The target was a PPOX class F420-dependent oxidoreductase.

Target sequence: MASIPESFHDLFERETYAHFATVMPDGTPQVTPVWVDYDVEADRVLVNTARGRRKEQNASRDPKVGLSMVDPDDPYRFVSVRGEVDELTEEGAVEHINELARRYMDAEEYPGLDEEEGARVQIRIRPDDVAAGGAD

Starting antibody Fv, numbered sequentially along each chain: VH: QLQLQESGPGLVKPSETLTLTCTVSGGSISDPTDFWVWIRQPPGKGLEWIGHIQYNGATDYNPSLKSRVTVSVDTSKNQFSLKLNSVAATDTALYYCARENSRGLGFAPAIWGQGTLVTVSS VL: QSALTQPASVSGSPGQSITISCTGTSSDDLLEFGASWYQQHPGKAPELMIYKIIKRPSGVSDRFSGSKSGNTASLTISGLQAEDEADYYCSSLAGLYTRVFGGGTKLTVL

Predicted starting complex, target first:
């Protein structure tokens, strides 16, 4: 088990996009851009999505995931995580996407939540291996 | 004020290579958060994203054009360029350069040049 | 065909409100992070009107607003004026680093 180095926690506090890799039913990777968060006390990387999305279906079936992110101000500064999903929960997920909307969109709420087909879900990822590099 | 200006030939023969240059003024091309973009618009038609480049030379291209497109940057001249190989009549379009920024604007092209018309004709 | 679908045309009268839709493919989250809208008058470069689904750049009238419902982004123009007659394009990320534009909507002010 590994944690995100403290000197790289700022990447989870800004408008940093991450690339999130999940395993398709045929074993091949799917990679999508996501908003990302980090629960420092629990040591969990957080991704918010909705039930029925491909990344949610993949993570529900196979907990093996990867995530990579690059500092938007320095493309050579990065964090890379290999980990496993240990919880997919609807509990607090609407509150969480609204927190992310404030960070990434400067909006009080994520637009259009009431009209989404699937319930919001927070994917909680235990980091197993962490690589971080670049200026700090 | 940041400004972008396209330059290059207005007429190119079929099967030849189109080369356009975008000159950036009122700002620096070397900001690592900026993406320098080429977009085109055939007469009477919609916008087509061609590709972009960062100051360090990293590129991404529209898959439908990737085999024919090269975008390059010259930071010393504050310029970036488009090269489109083996042009055909369907490459006739108004060509724009633009700036995308990863901060603040969500990768949306926000600053555009005036555009330059390129006609492919024998 | 574009991966973002817009109506070919819409029309309205001065003073009315109109809405232009932009629908992405389902389950792919194309519009979740960065739907943007451009206005283009004849002979002019496109101008960014809305980014990040709801935000207006400095200098853009508050008559222009953006919203999202499911996999559909919308541009709403209130208090319609003759100058609003233009082509309107939505745009979003198409993959990891690439962008796509919708096919465009011609707005006619009657």
């Amino acid at each position: 088990m590994a944690s995100i180095p403290e000197s790289f926690h700022d990447l989870f506090e800004r408008e940093t996009y991450a690339h999130f890799a999940t395993v398709m039913p045929d074993g091949t990777p799917q990679v999508t851009p996501v908003w990302v968060d980090y629960d420092v006390e629990a040591d969990r990387v957080l991704v918010n999505t909705a039930r029925g999305r491909r990344k949610e279906q993949n993570a529900s079936r196979d907990p093996k995931v990867g995530l990579s992110m690059v500092d938007p101000d320095d493309p050579y500064r990065f964090v890379s995580v290999r980990g496993e999903v240990d919880e997919l929960t609807e509990e607090g997920a609407v509150e969480h996407i609204n927190e992310l909307a404030r960070r990434y969109m400067d909006a009080e709420e994520y637009p259009g939540l009431d009209e989404e087909e699937g319930a919001r879900v927070q994917i909680r990822i235990r980091p197993d291996d962490v690589a971080a590099g670049g200026a700090d | 004020q940041l400004q972008l200006q396209e330059s290059g030939p207005g007429l190119v023969k079929p099967s030849e290579t189109l080369t356009l240059t975008c000159t950036v003024s009122g700002g620096s091309i070397s900001d690592p958060t900026d993406f320098w973009v080429w977009i085109r618009q055939p007469p009477g038609k919609g916008l087509e994203w061609i590709g972009h480049i960062q100051y360090n030379g990293a590129t991404d291209y529209n898959p439908s054009l990737k085999s024919r497109v090269t975008v390059s940057v010259d930071t010393s001249k504050n310029q970036f360029s488009l090269k489109l190989n083996s042009v055909a009549a369907t490459d006739t379009a108004l060509y724009y350069c633009a700036r995308e920024n990863s901060r603040g604007l969500g990768f949306a092209p926000a600053i555009w040049g005036q555009g330059t018309l390129v006609t492919v004709s024998s | 065909q574009s991966a973002l679908t817009q109506p070919a045309s819409v029309s309205g009268s001065p003073g009315q409100s109109i809405t232009i839709s932009c629908t992405g493919t389902s389950s792919d989250d194309l519009l979740e992070f960065g739907a943007s809208w451009y206005q283009q008058h004849p002979g002019k470069a496109p101008e960014l009107m809305i980014y990040k689904i709801i935000k207006r750049p400095s200098g853009v009238s508050d008559r222009f607003s953006g919203s999202k419902s499911g996999n559909t982004a919308s541009l709403t123009i209130s208090g319609l004026q003759a100058e609003d007659e233009a082509d309107y394009y939505c745009s979003s990320l198409a993959g990891l680093y690439t962008r796509v534009f919708g096919g465009g909507t011609k707005l006619t002010v009657l």

Every structure and outcome here was a computed prediction, not a laboratory measurement.

## Trial 1: F33P and G95A

The swaps were light-chain F33P and G95A, and the predicted hold on the target was about the same. In CDR-L1, F33 had rested against target Y17, P33, V34 and W35, whereas proline made no steady contact. Light-chain A95 only grazed the target. New hydrogen bonds elsewhere, including heavy-chain S102 to target D73, may have offset the missing ring. The starting design remained the baseline.

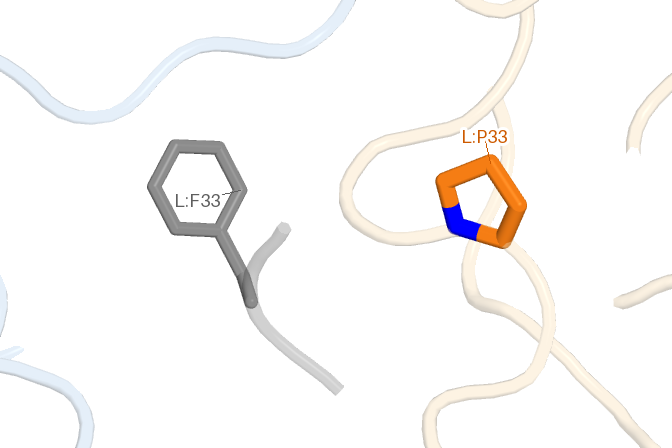
Light-chain F33P, with the old binder overlaid on the new pose, the old side chain gray and the new orange; target residues, otherwise blue, are too distant to appear. Each close-up shows one of several predicted models, with close polar atoms joined by dashes; some don't hold up in repeat predictions, and the text doesn't count them.

## Trial 2: E100V, F107L and F33N

Following heavy-chain E100V and F107L and light-chain F33N, the Fv was predicted to bind more strongly. Light-chain N33 traded broad aromatic packing for a hydrogen bond to the backbone of target P33. In CDR-H3, L107 kept the contact with target Y17, while neither E100 nor V100 steadily touched the target. No swap could be credited alone, and all three entered the baseline.

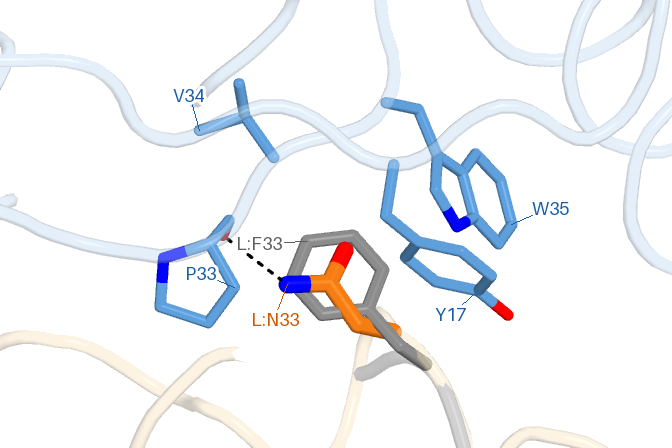
Light-chain F33N beside target Y17, P33, V34 and W35.

## Trial 3: P32I, L107I and I53V

Taken together, heavy-chain P32I and L107I and light-chain I53V appeared to disfavor binding in the model. Heavy-chain I32 added target D74 to proline's contact with P75, and I107 still met target Y17. The shorter light-chain V53 kept target M105 but lost P111, and light-chain G70 lost its backbone hydrogen bond to target G112. Loosening along that target loop may have outweighed the gains. The baseline stood.

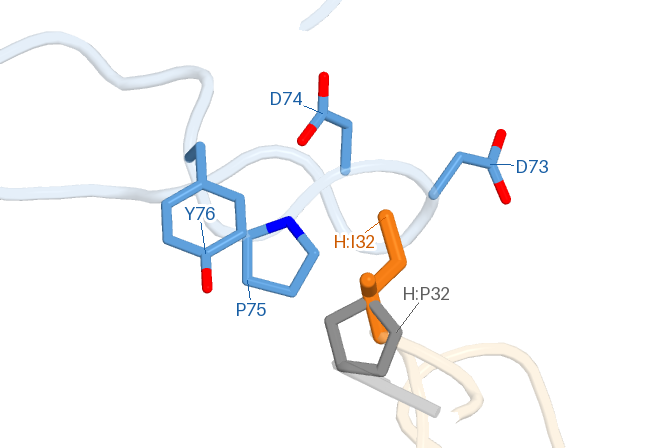
Heavy-chain P32I beside target D73, D74, P75 and Y76.

## Trial 4: L107F, I53L and T98N

For heavy-chain L107F with light-chain I53L and T98N, the prediction was weaker binding than the baseline. Heavy-chain F107 retained target Y17, and light-chain position 98 had no steady contact either way. Light-chain L53 kept target M105 but lost P111, while light-chain K68 came close to target R53 and R120. Crowding these positive charges was a plausible penalty. The swaps were dropped.

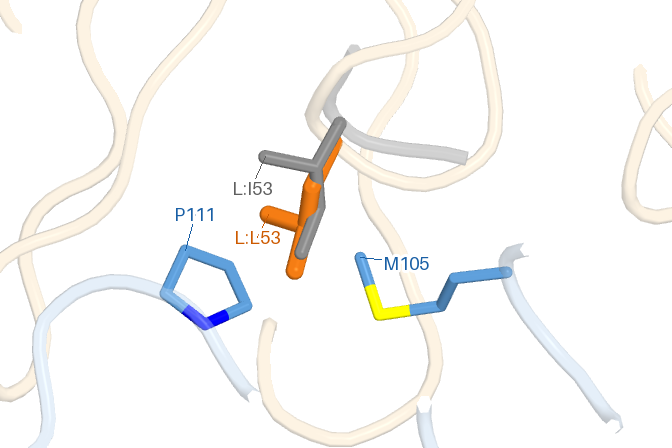
Light-chain I53L with target M105 and P111.

## Trial 5: L107F and L30A

Predicted affinity decreased from the baseline after heavy-chain L107F and light-chain L30A. Phenylalanine again lay against target Y17, and neither light-chain L30 nor A30 made steady contact. However, light-chain L93 and L96 lost their packing against Y17, and light-chain K55 lost its salt bridge to target D106. Both returns to phenylalanine had now fared worse, suggesting that leucine fitted better, although neither isolated the swap. The baseline was kept.

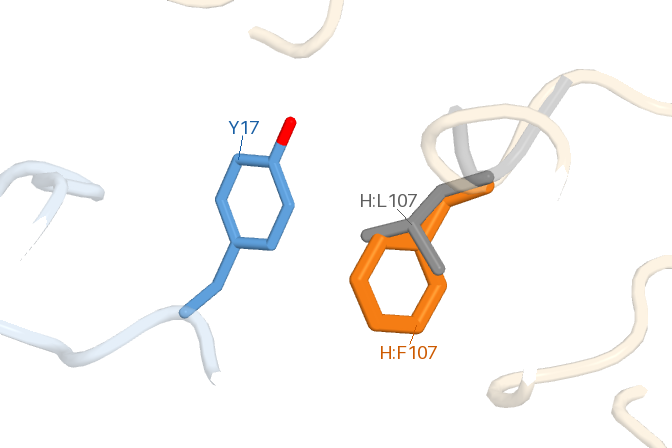
Heavy-chain L107F next to target Y17.

## Trial 6: Y55A, N33P and G95A

The swaps were heavy-chain Y55A and light-chain N33P and G95A, and the modelled hold became tighter. Heavy-chain A55 gave up tyrosine's hydrogen bond to target Y76. Light-chain P33 gave up asparagine's backbone bond and, like A95, only brushed the target.

The gains lay elsewhere in the light chain: I53 met target Y110, S69 met target E115, and the L96 backbone bonded to target H19. Proline and alanine restrict backbone motion and may have helped position the loops, though the same pair had brought no net gain in trial 1. All three swaps joined the baseline.

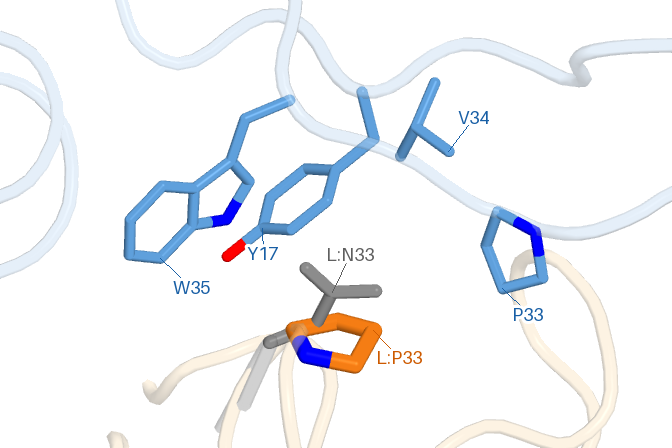
Light-chain N33P with target Y17, P33, V34 and W35.

## Trial 7: N56D and V100L

Following heavy-chain N56D and V100L, the Fv was expected to bind more strongly. In CDR-H2, N56 had only skimmed target Y76, whereas D56 formed a hydrogen bond with it; a carboxylate is a good acceptor for a tyrosine hydroxyl. Heavy-chain position 100 still lacked steady contact, so any contribution was probably indirect. Light-chain E32 and P33 also gained packing against target Y110 and Y17, respectively. Both swaps were carried forward.

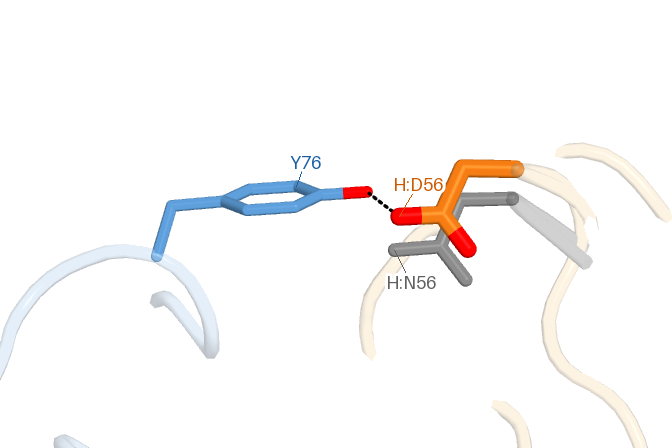
Heavy-chain N56D next to target Y76.

## Trial 8: Q54L, L107I and D28E

Together, heavy-chain Q54L and L107I and light-chain D28E appeared to disfavor predicted binding strongly. Light-chain D28 had hydrogen-bonded to target Q30, nestled against T32 and R54, and engaged both the backbone and the charge of target K55. Glutamate kept only the Q30 bond, suggesting that the same charge on a longer arm fitted poorly. Heavy-chain L54 lost a marginal touch on target P75, while I107 retained target Y17. The baseline was unchanged.

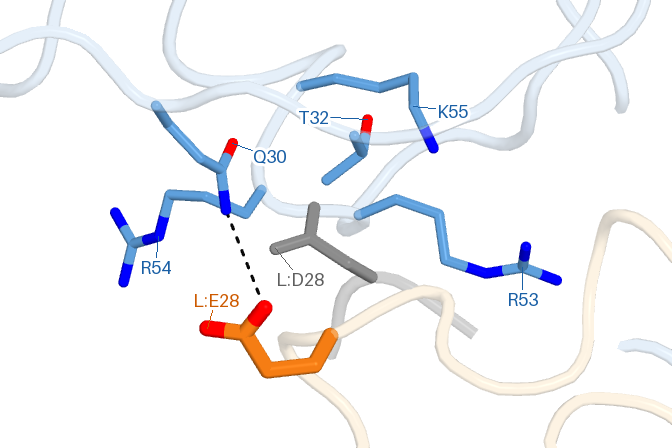
Light-chain D28E among target Q30, T32, R53, R54 and K55.

## Trial 9: D28L and I54M

For light-chain D28L and I54M, computed binding weakened relative to the baseline. Leucine resembles aspartate in shape but lacks its charge and hydrogen-bond acceptors, and the polar network shrank to a faint contact with target T32. In CDR-L2, M54 kept target M105 and added A107, apparently too little compensation. Neither swap was kept.

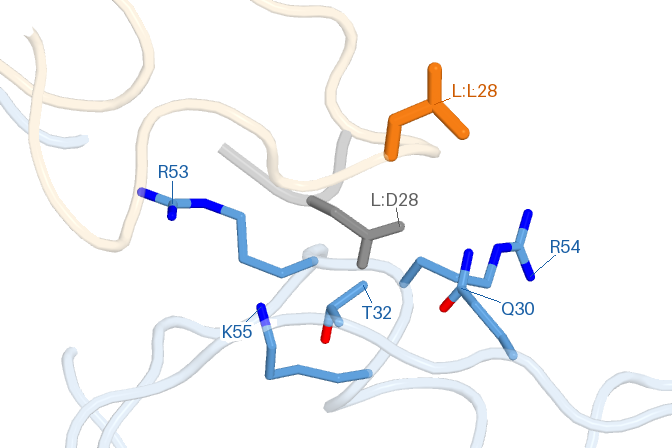
Light-chain D28L among target Q30, T32, R53, R54 and K55.

## Trial 10: T33F and I54V

Predicted affinity fell far below the baseline after heavy-chain T33F and light-chain I54V. Heavy-chain F33 kept target D73 and added P75, and light-chain V54 still met target M105, so the local contacts did not explain the drop. Elsewhere, heavy-chain S102 lost packing against target P72, and light-chain D28 lost target T32 and the K55 backbone. The bulky ring may have shifted the fit. Both swaps were discarded.

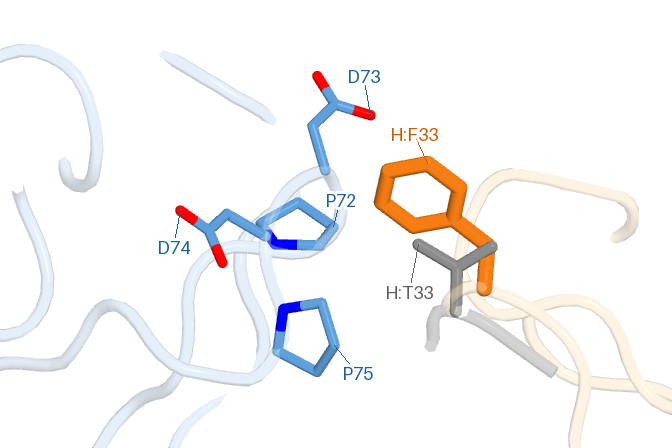
Heavy-chain T33F beside target P72, D73, D74 and P75.

## Trial 11: R103T, G106L and S27R

The swaps were heavy-chain R103T and G106L and light-chain S27R, and the predicted hold was far looser. In CDR-H3, R103 had leaned on target D73 and G106 had grazed target Y17. Light-chain S27 had sat at the edge of target G52, R53 and R54, where an arginine could face repulsion. The variant could not be placed reliably on the target, so that explanation remained conjecture. The baseline stood.

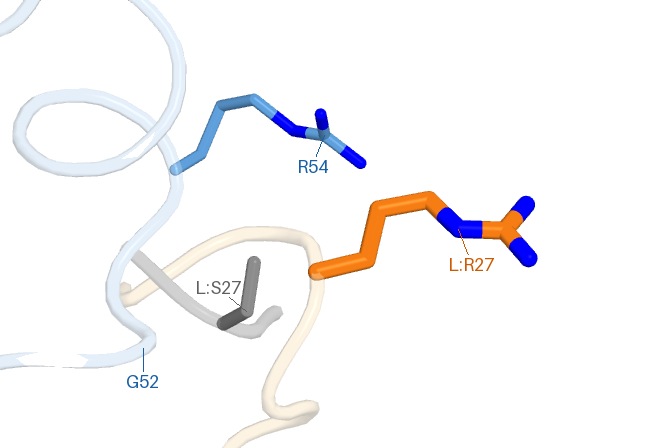
Light-chain S27R with target G52 and R54.

## Trial 12: K52G and L96M

Following light-chain K52G and L96M, the Fv was predicted to bind much more weakly. Glycine removed the salt bridge from CDR-L2 to target E15 and left only a slight touch on target M105. In CDR-L3, M96 preserved leucine's contacts with target Y17, A18 and H19 but lost target P33. The missing charge pair was a likely cost, though the swaps were not separated. Neither entered the baseline.

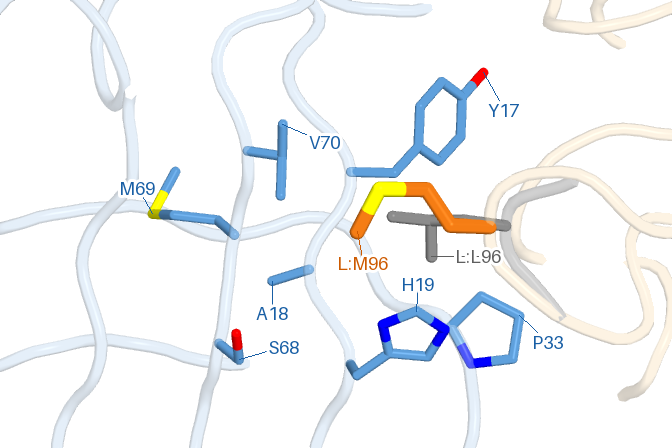
Light-chain L96M with target residues including Y17, A18, H19 and P33.

## Trial 13: S102K, I53H and I54F

As a set, heavy-chain S102K and light-chain I53H and I54F appeared to disfavor modelled binding severely. Heavy-chain S102 had fitted against target P72 and bonded to its backbone, while both light-chain isoleucines had touched target M105. Larger side chains may have overfilled these sites, but the new complex was too uncertain to supply contacts. The baseline was retained.

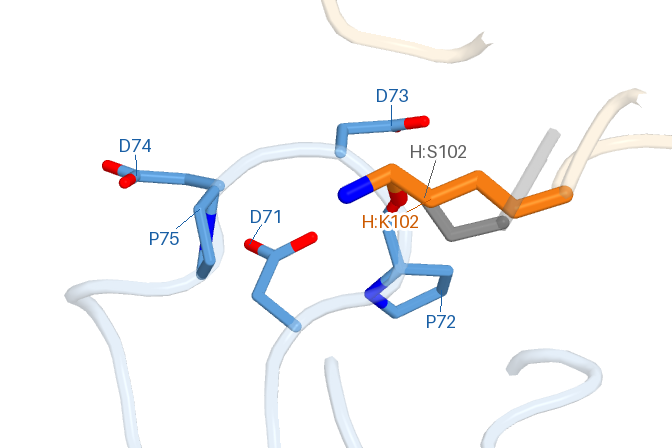
Heavy-chain S102K beside target D71 through P75.

## Trial 14: D28N, E32W and P33W

Computed affinity decreased sharply from the baseline after light-chain D28N, E32W and P33W. Neither N28 nor W32 held a steady contact, erasing the aspartate's network and the glutamate's salt bridges to target R53 and R120. Light-chain W33 lay against target Y17 and W35 but lacked proline's backbone bond to W35. Aromatic bulk seemed a poor replacement for negative charge beside this basic patch, and the swaps were dropped.

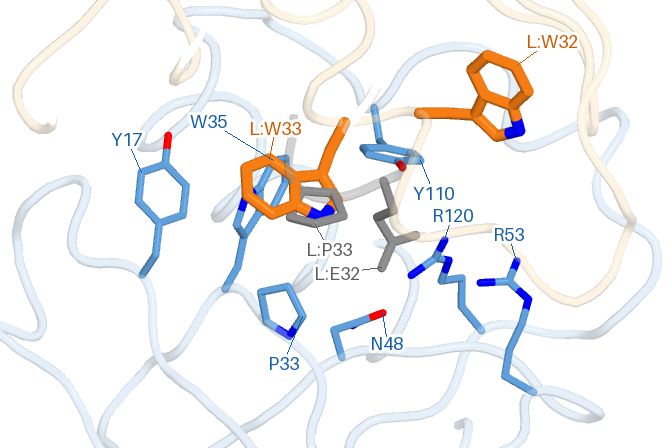
Light-chain E32W and P33W with target Y17, P33, W35, N48, R53, Y110 and R120.

## The resulting design

The best design came from trial 7, with predicted binding far better than at the start. It carried heavy-chain Y55A, N56D, E100L and F107L and light-chain F33P and G95A.

Final sequence: VH: QLQLQESGPGLVKPSETLTLTCTVSGGSISDPTDFWVWIRQPPGKGLEWIGHIQADGATDYNPSLKSRVTVSVDTSKNQFSLKLNSVAATDTALYYCARLNSRGLGLAPAIWGQGTLVTVSS VL: QSALTQPASVSGSPGQSITISCTGTSSDDLLEPGASWYQQHPGKAPELMIYKIIKRPSGVSDRFSGSKSGNTASLTISGLQAEDEADYYCSSLAALYTRVFGGGTKLTVL

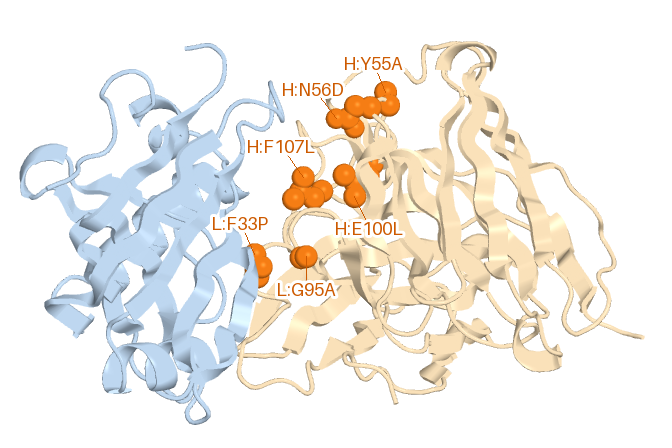
The final complex, with the target pale blue, the binder pale orange and side chains that differ from the start as orange spheres.

The predictions favored an acidic CDR-L1, with light-chain D28 facing target Q30 and K55, D29 facing R53, and E32 facing R53 and R120. Light-chain K52 supplied the opposite charge for target E15. Compact nonpolar residues surrounded target Y17: heavy-chain L107 and light-chain P33, L93 and L96. Light-chain I53 and I54 covered target M105, while the short polar heavy-chain D56 and S102 bonded to target Y76 and the P72 backbone.

Because swaps always came in groups, each preference remained an inference. With that limit, the predictions argued against lengthening or neutralizing light-chain D28, removing the charge of light-chain E32 or K52, reshaping the CDR-L2 isoleucines, or adding bulk at heavy-chain T33 and S102. They favored well-placed complementary charges and modest side chains over added size.